Fitting a three-helix minibinder to a greasy, proline-rich patch on a lipid-transfer protein

The target is a non-specific lipid-transfer protein, AP10-like, from Myrtoideae. Proteins of this family are small, helical and laced with disulfides, and they carry lipids.

Target sequence: MGSTTSNRQLAAKVLFFLIIMFMSSNPANSITCQDALKVILPCGPFALGTVPPPPSAACCSGAHTLASMADSTEARRTLCQCYKDIPPSVGIKPERVQQIPQYCKVDVTIPTDPHVDCSSIP

The site poses a mixed problem. Much of it is greasy: Leu37, Ile40, Leu41, Pro42, Pro45 and Leu48 lie along helices, with Pro87 and Val90 nearby. Yet Lys38 and Lys93 bring positive charge, and the loop at Gly49, Thr50 and Val51 is partly polar. A binder has to cover the oil without leaving polar groups unsatisfied.

The starting binder has 92 residues. Its helix 1 lays Phe7, Leu8, Phe11 and Met14 against the target, while the side chains of Gln24 and Thr31 on helix 2 hydrogen-bond to the target's backbone at Leu48 and Ser89.

Starting binder sequence: SVKTLMFLIAFPLMGAVQTNDPEQKEKLKKTIKELLKVLFKYFKEEEGMTPEQFKNEFAKWLYEQAKDHISEEELERVIELFKELFEEVAQQ

In silico complex, binder last:
């Protein structure tokens, strides 16, 4: 989002607000992206590849909490979209994310296709 | 939401503190600075925050989000890195 301080800056601000409104208006009745990111925050170093396996105990605790929050189709679709919306520049490594369920003994399936249609998630 | 962007800054901060790869650390720091520019611009323009106010409030927010999940030592390093990177952003 590298905009100048001109009319392009205003347009970028409007786009930025629309993105925020989209993320805020996700079905938040049972779960929000903020809630999900908060509980999985300790997984950051593992998911970025900045520490070796296994994920920390705090990461695994967060993964279990996140799985319990994914108790409805709508919650799972919201989580799918939250994951897709993470900018690539953050550096999340998909192969690390996909290892978390196995290491932490969490029975979930994480989409492998970055272009997955989240509305197709059961 | 603004809070989603705040978390998207927190993730690479934690990674940058942990990495032993200087090249990866610099990439993460660059990403963090770009996101901080966007977030601070919002708070400056919409809430009238000074750089000092933003620095203090974001550090407080980082503490509140992570205190129960990581060690106090790691949290101090995360907050220290945030302050260092934000000072660079604010000088521009």

Nobody has measured binding here: the structures and the effects described all come from a structure prediction model. Each variant is compared with the baseline, meaning the best design so far.

1. What consequence do p.Phe7Glu and p.Leu8Phe, made together, have for the binding of the binder to the target? Result: predicted binding becomes much weaker, and the baseline stays. Both residues sit on helix 1. In the baseline, Phe7 lies against the target's Gln34, Leu37 and Lys38, and Leu8 against Ile86 and Pro87. The variant has no reliable modelled pose, so its new contacts can't be read. A likely factor is the charge of Glu7 beside Leu37, though the pair isn't separated.

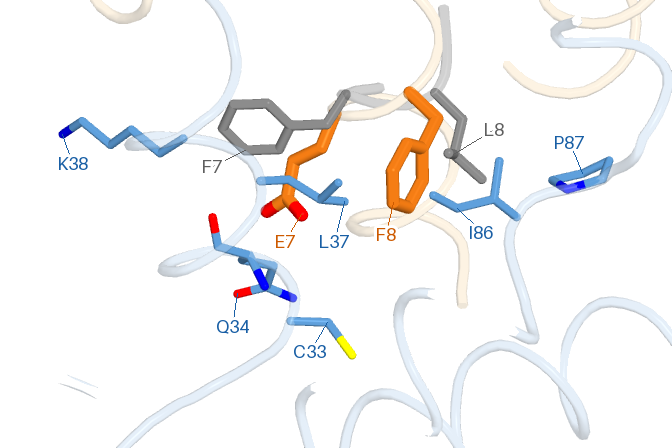
Close-up of p.Phe7Glu and p.Leu8Phe laid onto the earlier design's pose, with the old side chains gray, the new ones orange and target residues including Leu37, Lys38, Ile86 and Pro87 blue. Dashes in these pictures mark polar contacts in a single prediction; the discussion ignores those that don't recur across predictions.

2. How do p.Leu5Ile and p.Phe11Lys look for binding? Result: poor; predicted binding deteriorates sharply, and the baseline stays. Leu5 has no steady contact with the target. Phe11, also on helix 1, covers the target's Leu37, Ile40, Leu41 and Gly44. The variant can't be placed with confidence. Putting a charged lysine against so greasy a patch probably costs a good deal, but the two substitutions were tried only together.

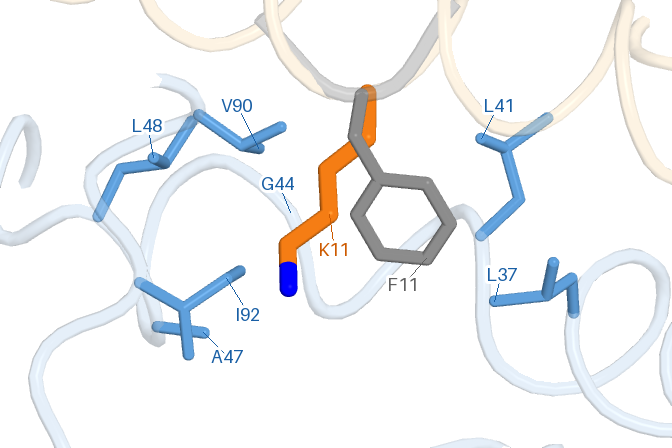
Close-up of p.Phe11Lys laid onto the earlier design's pose, near target residues Leu37, Leu41, Gly44 and Val90.

3. How do p.Leu35Phe and p.Glu57Gln alter the way the binder recognises the target? Result: predicted recognition improves, and both substitutions join the baseline. On helix 2, Leu35 has no steady contact, whereas Phe35 rests against the target's Val90. Position 57, on helix 3, touches nothing steadily before or after. The backbone of the binder's Gly15 also gains a hydrogen bond to Thr50. The larger aromatic side chain plausibly helps by reaching Val90.

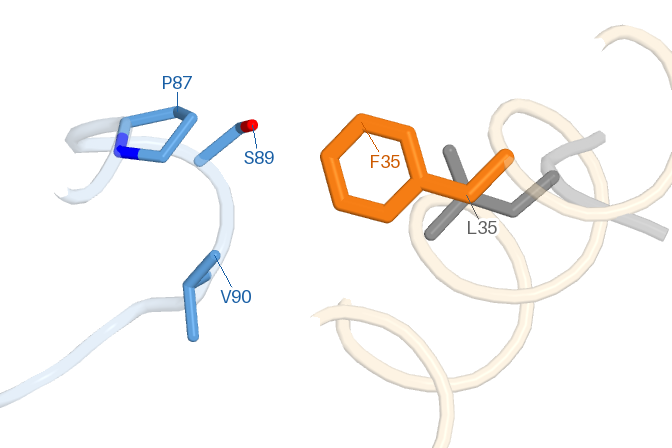
Close-up of p.Leu35Phe with target residues Pro87, Ser89 and Val90.

4. Tighter or looser binding after p.Thr19Arg and p.Leu28Met? Result: much looser, by prediction, and the baseline stays. Thr19, in the loop after helix 1, sits against the target's Thr50. Leu28, on helix 2, only grazes Leu48, Thr50 and Val90. No trustworthy pose emerges for the variant. Arginine is far bulkier than threonine and may not fit beside Thr50, but Met28 could share the blame.

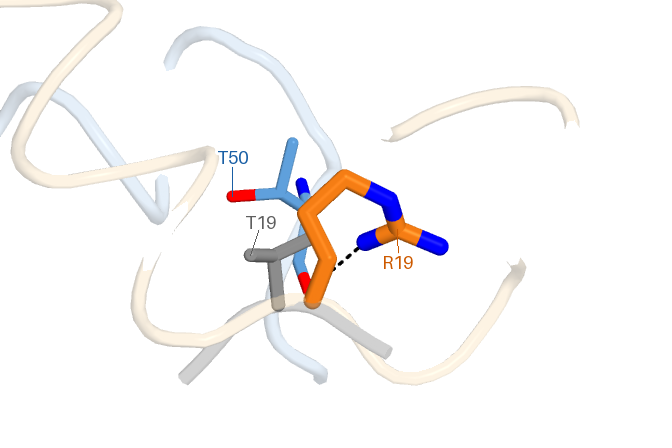
Close-up of p.Thr19Arg with target residue Thr50.

5. What consequence does p.Phe11Met have for the binding of the binder to the target? Result: predicted binding becomes stronger, and Met11 joins the baseline. Phe11 touches the target's Leu37, Ile40, Leu41 and Gly44; Met11 keeps only Leu41 and Gly44. Elsewhere, Phe7 gains Leu41 and Phe35 gains Pro87, while Ser1's hydrogen bond to Gln34 and Gly15's to Thr50 disappear. Methionine stays greasy but is slimmer, which may let its neighbours settle closer. The contacts alone don't settle the matter.

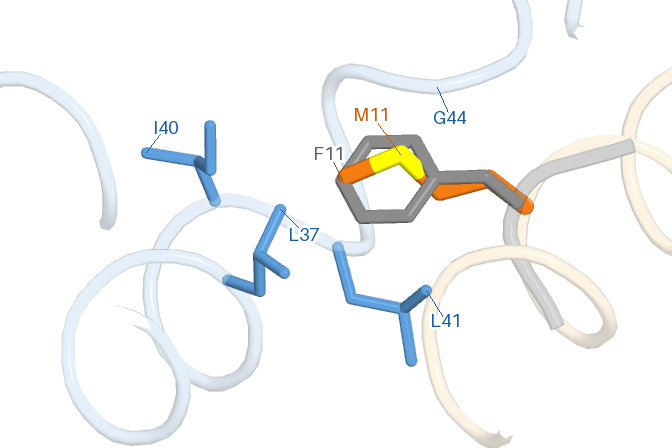
Close-up of p.Phe11Met with target residues Leu37, Ile40, Leu41 and Gly44.

6. How do p.Gly15Asn and p.Leu28Ala look for binding? Result: poor; predicted binding deteriorates sharply, and the baseline stays. Gly15, on helix 1, skims the target's Pro45, Leu48 and Thr50, and Leu28 skims Leu48, Thr50 and Val90. The variant's pose is too uncertain to interpret. Asparagine adds a side chain where glycine has none, and alanine removes greasy bulk; either could hurt.

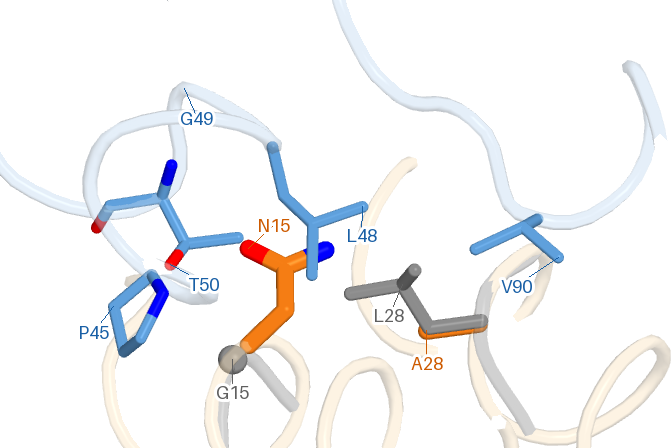
Close-up of p.Gly15Asn and p.Leu28Ala laid onto the earlier design's pose, near target residues Pro45, Leu48, Thr50 and Val90.

7. How do p.Ala10Leu and p.Gln24Val alter the way the binder recognises the target? Result: predicted recognition worsens, and the baseline stays. On helix 1, Ala10 just grazes the target's Leu41, and Leu10 packs against it properly. On helix 2, Gln24 hydrogen-bonds to the backbone of Leu48 and sits on Thr50; Val24 merely brushes Thr50. The whole pose also shifts. Valine's side chain can't hydrogen-bond, a plausible cost that the added leucine contact doesn't repay.

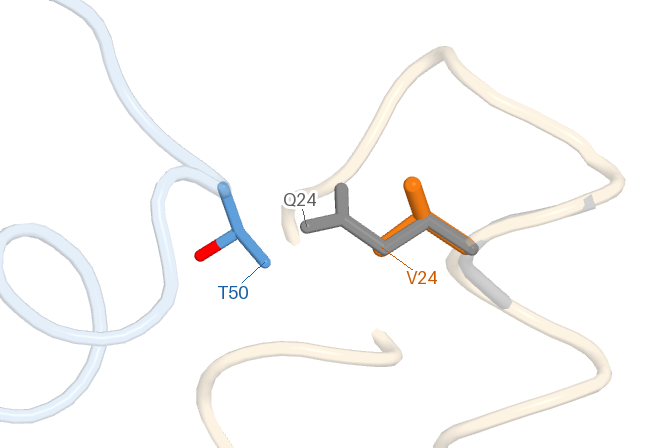
Close-up of p.Gln24Val, with the old binder laid onto the new pose, near target residue Thr50.

8. Tighter or looser binding after p.Ala10Asp and p.Phe35Tyr? Result: much looser, by prediction, and the baseline stays. Ala10 lies close to the target's Leu41, and Phe35 packs against Pro87 and Val90. The variant yields no dependable pose. Asp10 would bring a charge near greasy Leu41, and Tyr35 a hydroxyl near Pro87 and Val90; which matters more is unknown.

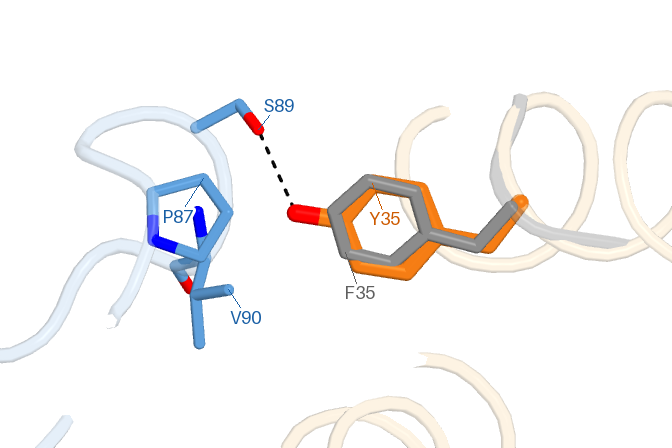
Close-up of p.Phe35Tyr with target residues Pro87, Ser89 and Val90.

9. What consequence does p.His69Tyr have for the binding of the binder to the target? Result: predicted binding becomes stronger, and Tyr69 joins the baseline. On helix 3, His69 rests on the target's Pro42. Tyr69 keeps that contact and adds Ala58. This substitution stands alone, so the gain is its own, and tyrosine's larger aromatic ring probably explains the wider reach.

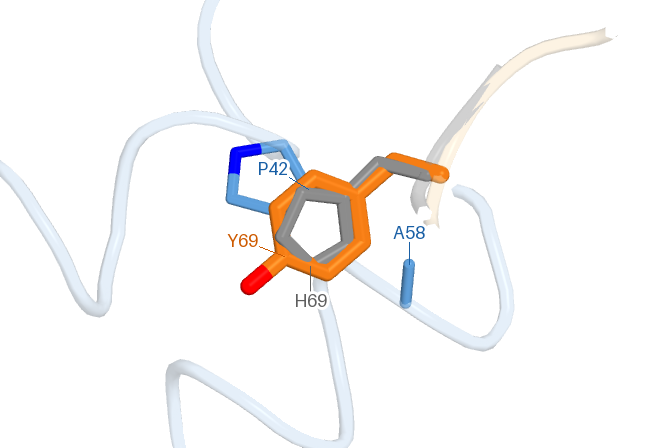
Close-up of p.His69Tyr, with the old binder laid onto the new pose, near target residues Pro42 and Ala58.

10. How do p.Thr4Phe and p.Leu28Trp look for binding? Result: poor; predicted binding deteriorates sharply, and the baseline stays. Thr4, near the start of helix 1, lightly touches the target's Cys33, Gln34 and Leu37, while Leu28 skims Leu48, Thr50 and Val90. Again there is no pose worth reading. Both substitutions add a large aromatic group close to the target, so crowding is a reasonable suspicion.

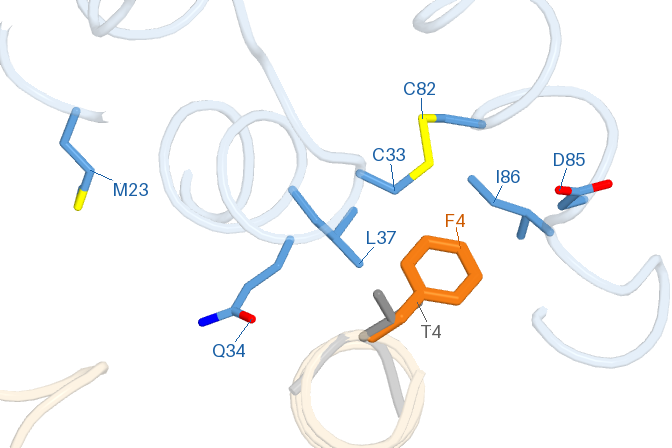
Close-up of p.Thr4Phe with target residues including Cys33, Gln34, Leu37 and Ile86.

11. How do p.Val2Pro and p.Gln18Met alter the way the binder recognises the target? Result: predicted recognition improves, and both substitutions join the baseline. Position 2 has no steady contact in either version. At the far end of helix 1, Gln18 and Met18 pack against the same target residues, Pro45 and Val51. Methionine is the greasier match for that pair, which may account for the gain, although Pro2 can't be ruled out.

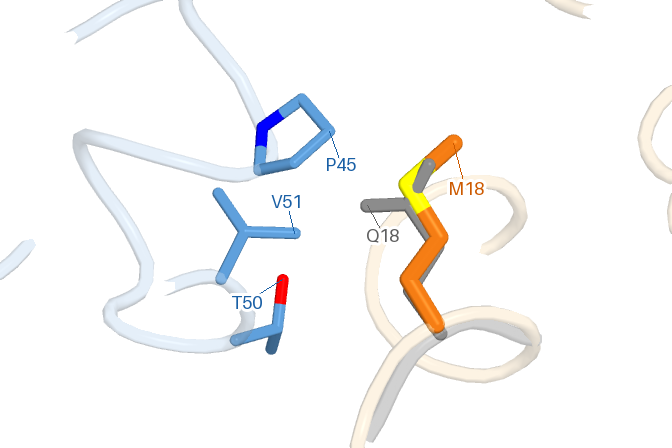
Close-up of p.Gln18Met with target residues Pro45, Thr50 and Val51.

12. Tighter or looser binding after p.Phe7Met and p.Phe35Trp? Result: much looser, by prediction, and the baseline stays. Phe7 packs against the target's Leu37, Lys38 and Leu41; Met7 keeps only Lys38. Phe35 sits on Pro87 and Val90; Trp35 just grazes Ser89. Thr31 loses its hydrogen bond to Ser89's backbone, and Tyr69 trades Ala58 for Lys38. New contacts from Gln24 to Thr50 and Gln65 to Lys38 don't compensate. Tryptophan's extra size may be what disturbs helix 2, but Met7 changed too.

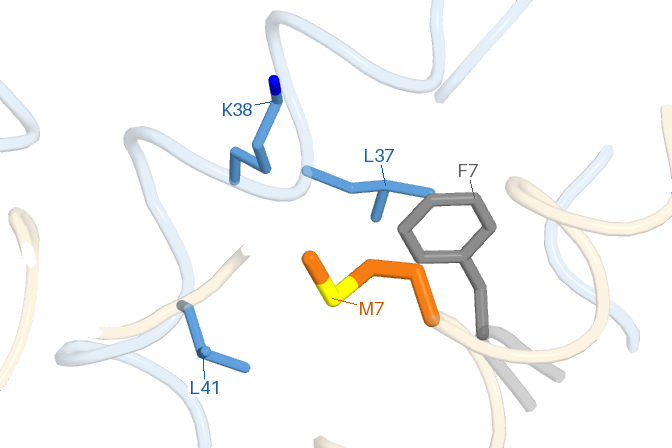
Close-up of p.Phe7Met, with the old binder laid onto the new pose, near target residues Leu37, Lys38 and Leu41.

13. What consequence do p.Leu8Arg and p.Tyr69Leu have for the binding of the binder to the target? Result: predicted binding becomes much weaker, and the baseline stays. In the current baseline Leu8 packs against the target's Leu37, and Tyr69 against Pro42 and Ala58. The model can't settle on a pose for the variant. Arg8 sets a charge against a greasy leucine, and Leu69 gives up an aromatic ring; the two effects can't be told apart.

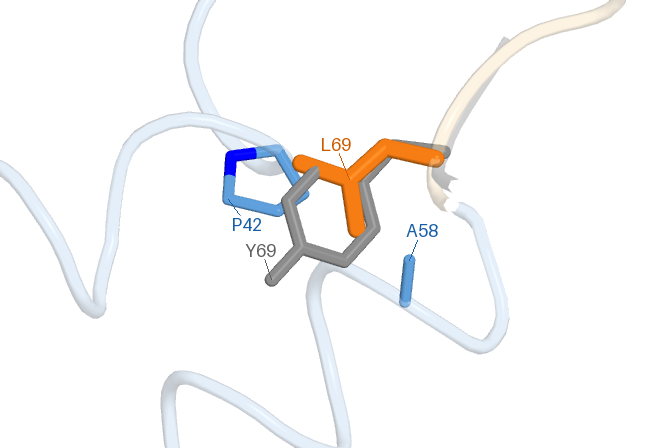
Close-up of p.Tyr69Leu laid onto the earlier design's pose, near target residues Pro42 and Ala58.

14. How do p.Lys3Val, p.Thr4Val and p.Gln24His look for binding? Result: promising; predicted binding improves, and all three substitutions join the baseline. Val3 still packs against the target's Gln34, as Lys3 does. Val4 turns a light touch into packing on Cys33 and Leu37. His24 gives up Gln24's hydrogen bond to Leu48's backbone and only skims Leu48, Gly49, Thr50 and Lys93. Gly15's backbone bond to Thr50 returns, and Tyr69 reaches Leu41. Valine's greasier side chain at position 4 likely contributes, but the three aren't separated.

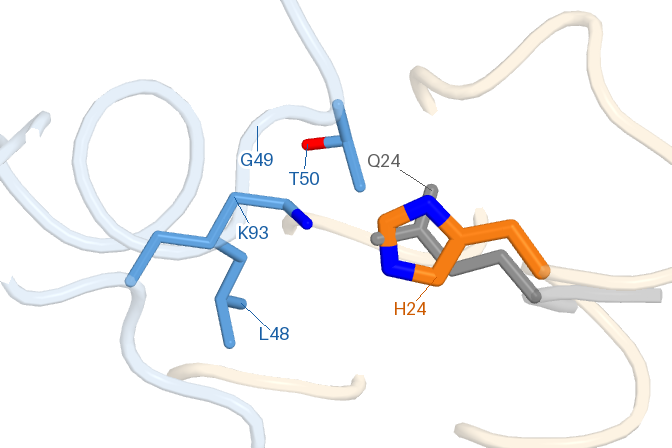
Close-up of p.Gln24His with target residues Leu48, Gly49, Thr50 and Lys93.

15. How do p.Thr19Ala and p.His24Leu alter the way the binder recognises the target? Result: predicted recognition worsens severely, and the baseline stays. Thr19 packs against the target's Thr50, and His24 skims Leu48, Gly49, Thr50 and Lys93. The variant's pose is not reliable enough to show what replaces them. Both substitutions strip polar groups from the side facing the polar loop, which may be the trouble.

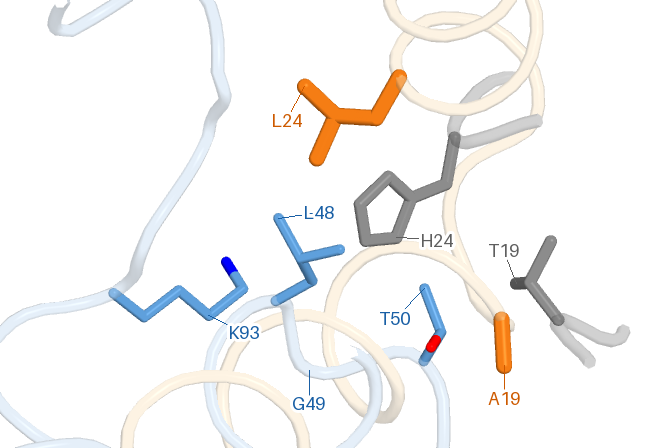
Close-up of p.Thr19Ala and p.His24Leu laid onto the earlier design's pose, near target residues Leu48, Gly49, Thr50 and Lys93.

16. Tighter or looser binding after p.Phe7Ile? Result: neither, really; predicted binding is about the same, and the baseline keeps Phe7. Ile7 still packs against the target's Leu37 and Lys38 but lets go of Leu41. Val4 also loses Leu37, and Tyr69 loses Leu41. Isoleucine is greasy too, which may preserve the essentials, though the contacts don't explain why these losses cost so little.

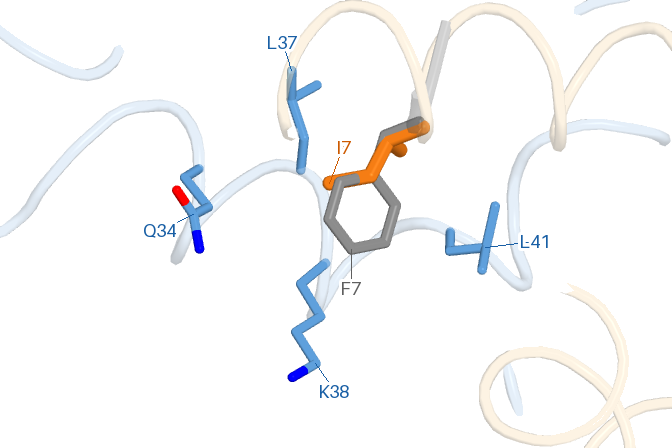
Close-up of p.Phe7Ile with target residues Gln34, Leu37, Lys38 and Leu41.

The best design overall is the variant from trial 14, whose predicted binding is far stronger than that of the starting binder.

Final binder sequence: SPVVLMFLIAMPLMGAVMTNDPEHKEKLKKTIKEFLKVLFKYFKEEEGMTPEQFKNQFAKWLYEQAKDYISEEELERVIELFKELFEEVAQQ

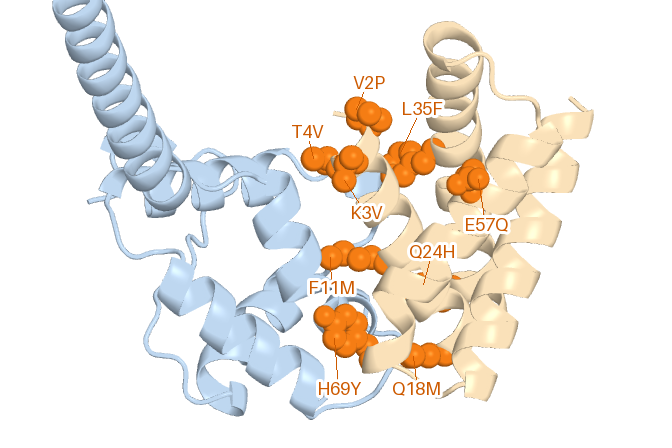
The whole final complex, with the target pale blue, the binder pale orange and the side chains that differ from the start shown as orange spheres.

What does this target want from a binder? The predictions favor a greasy helix 1. Positions 4, 7, 8, 11, 14 and 18 cover the stretch from Cys33 to Pro45, and Val51. Methionine beats phenylalanine at 11, and phenylalanine and isoleucine are about equal at 7; both comparisons are clean. Valine at 4 and methionine at 18 arrived in winning combinations. Charges at 7, 8, 10 and 11 all appeared in failing pairs, so they are best avoided.

Aromatic residues suit two other places. Tyrosine at 69 clearly beats histidine against Pro42. Phenylalanine at 35 suits Pro87 and Val90, while tyrosine and tryptophan there appeared only in failing pairs.

Near the Thr50 loop, the predictions lean towards restraint: glycine at 15, threonine at 19, and a polar side chain at 24, where glutamine and histidine both serve but valine and leucine came with losses. Leu28 is best left alone, since methionine, alanine and tryptophan all sat in failing pairs. Thr31, bonded to Ser89's backbone, was never varied, but it is a contact worth keeping.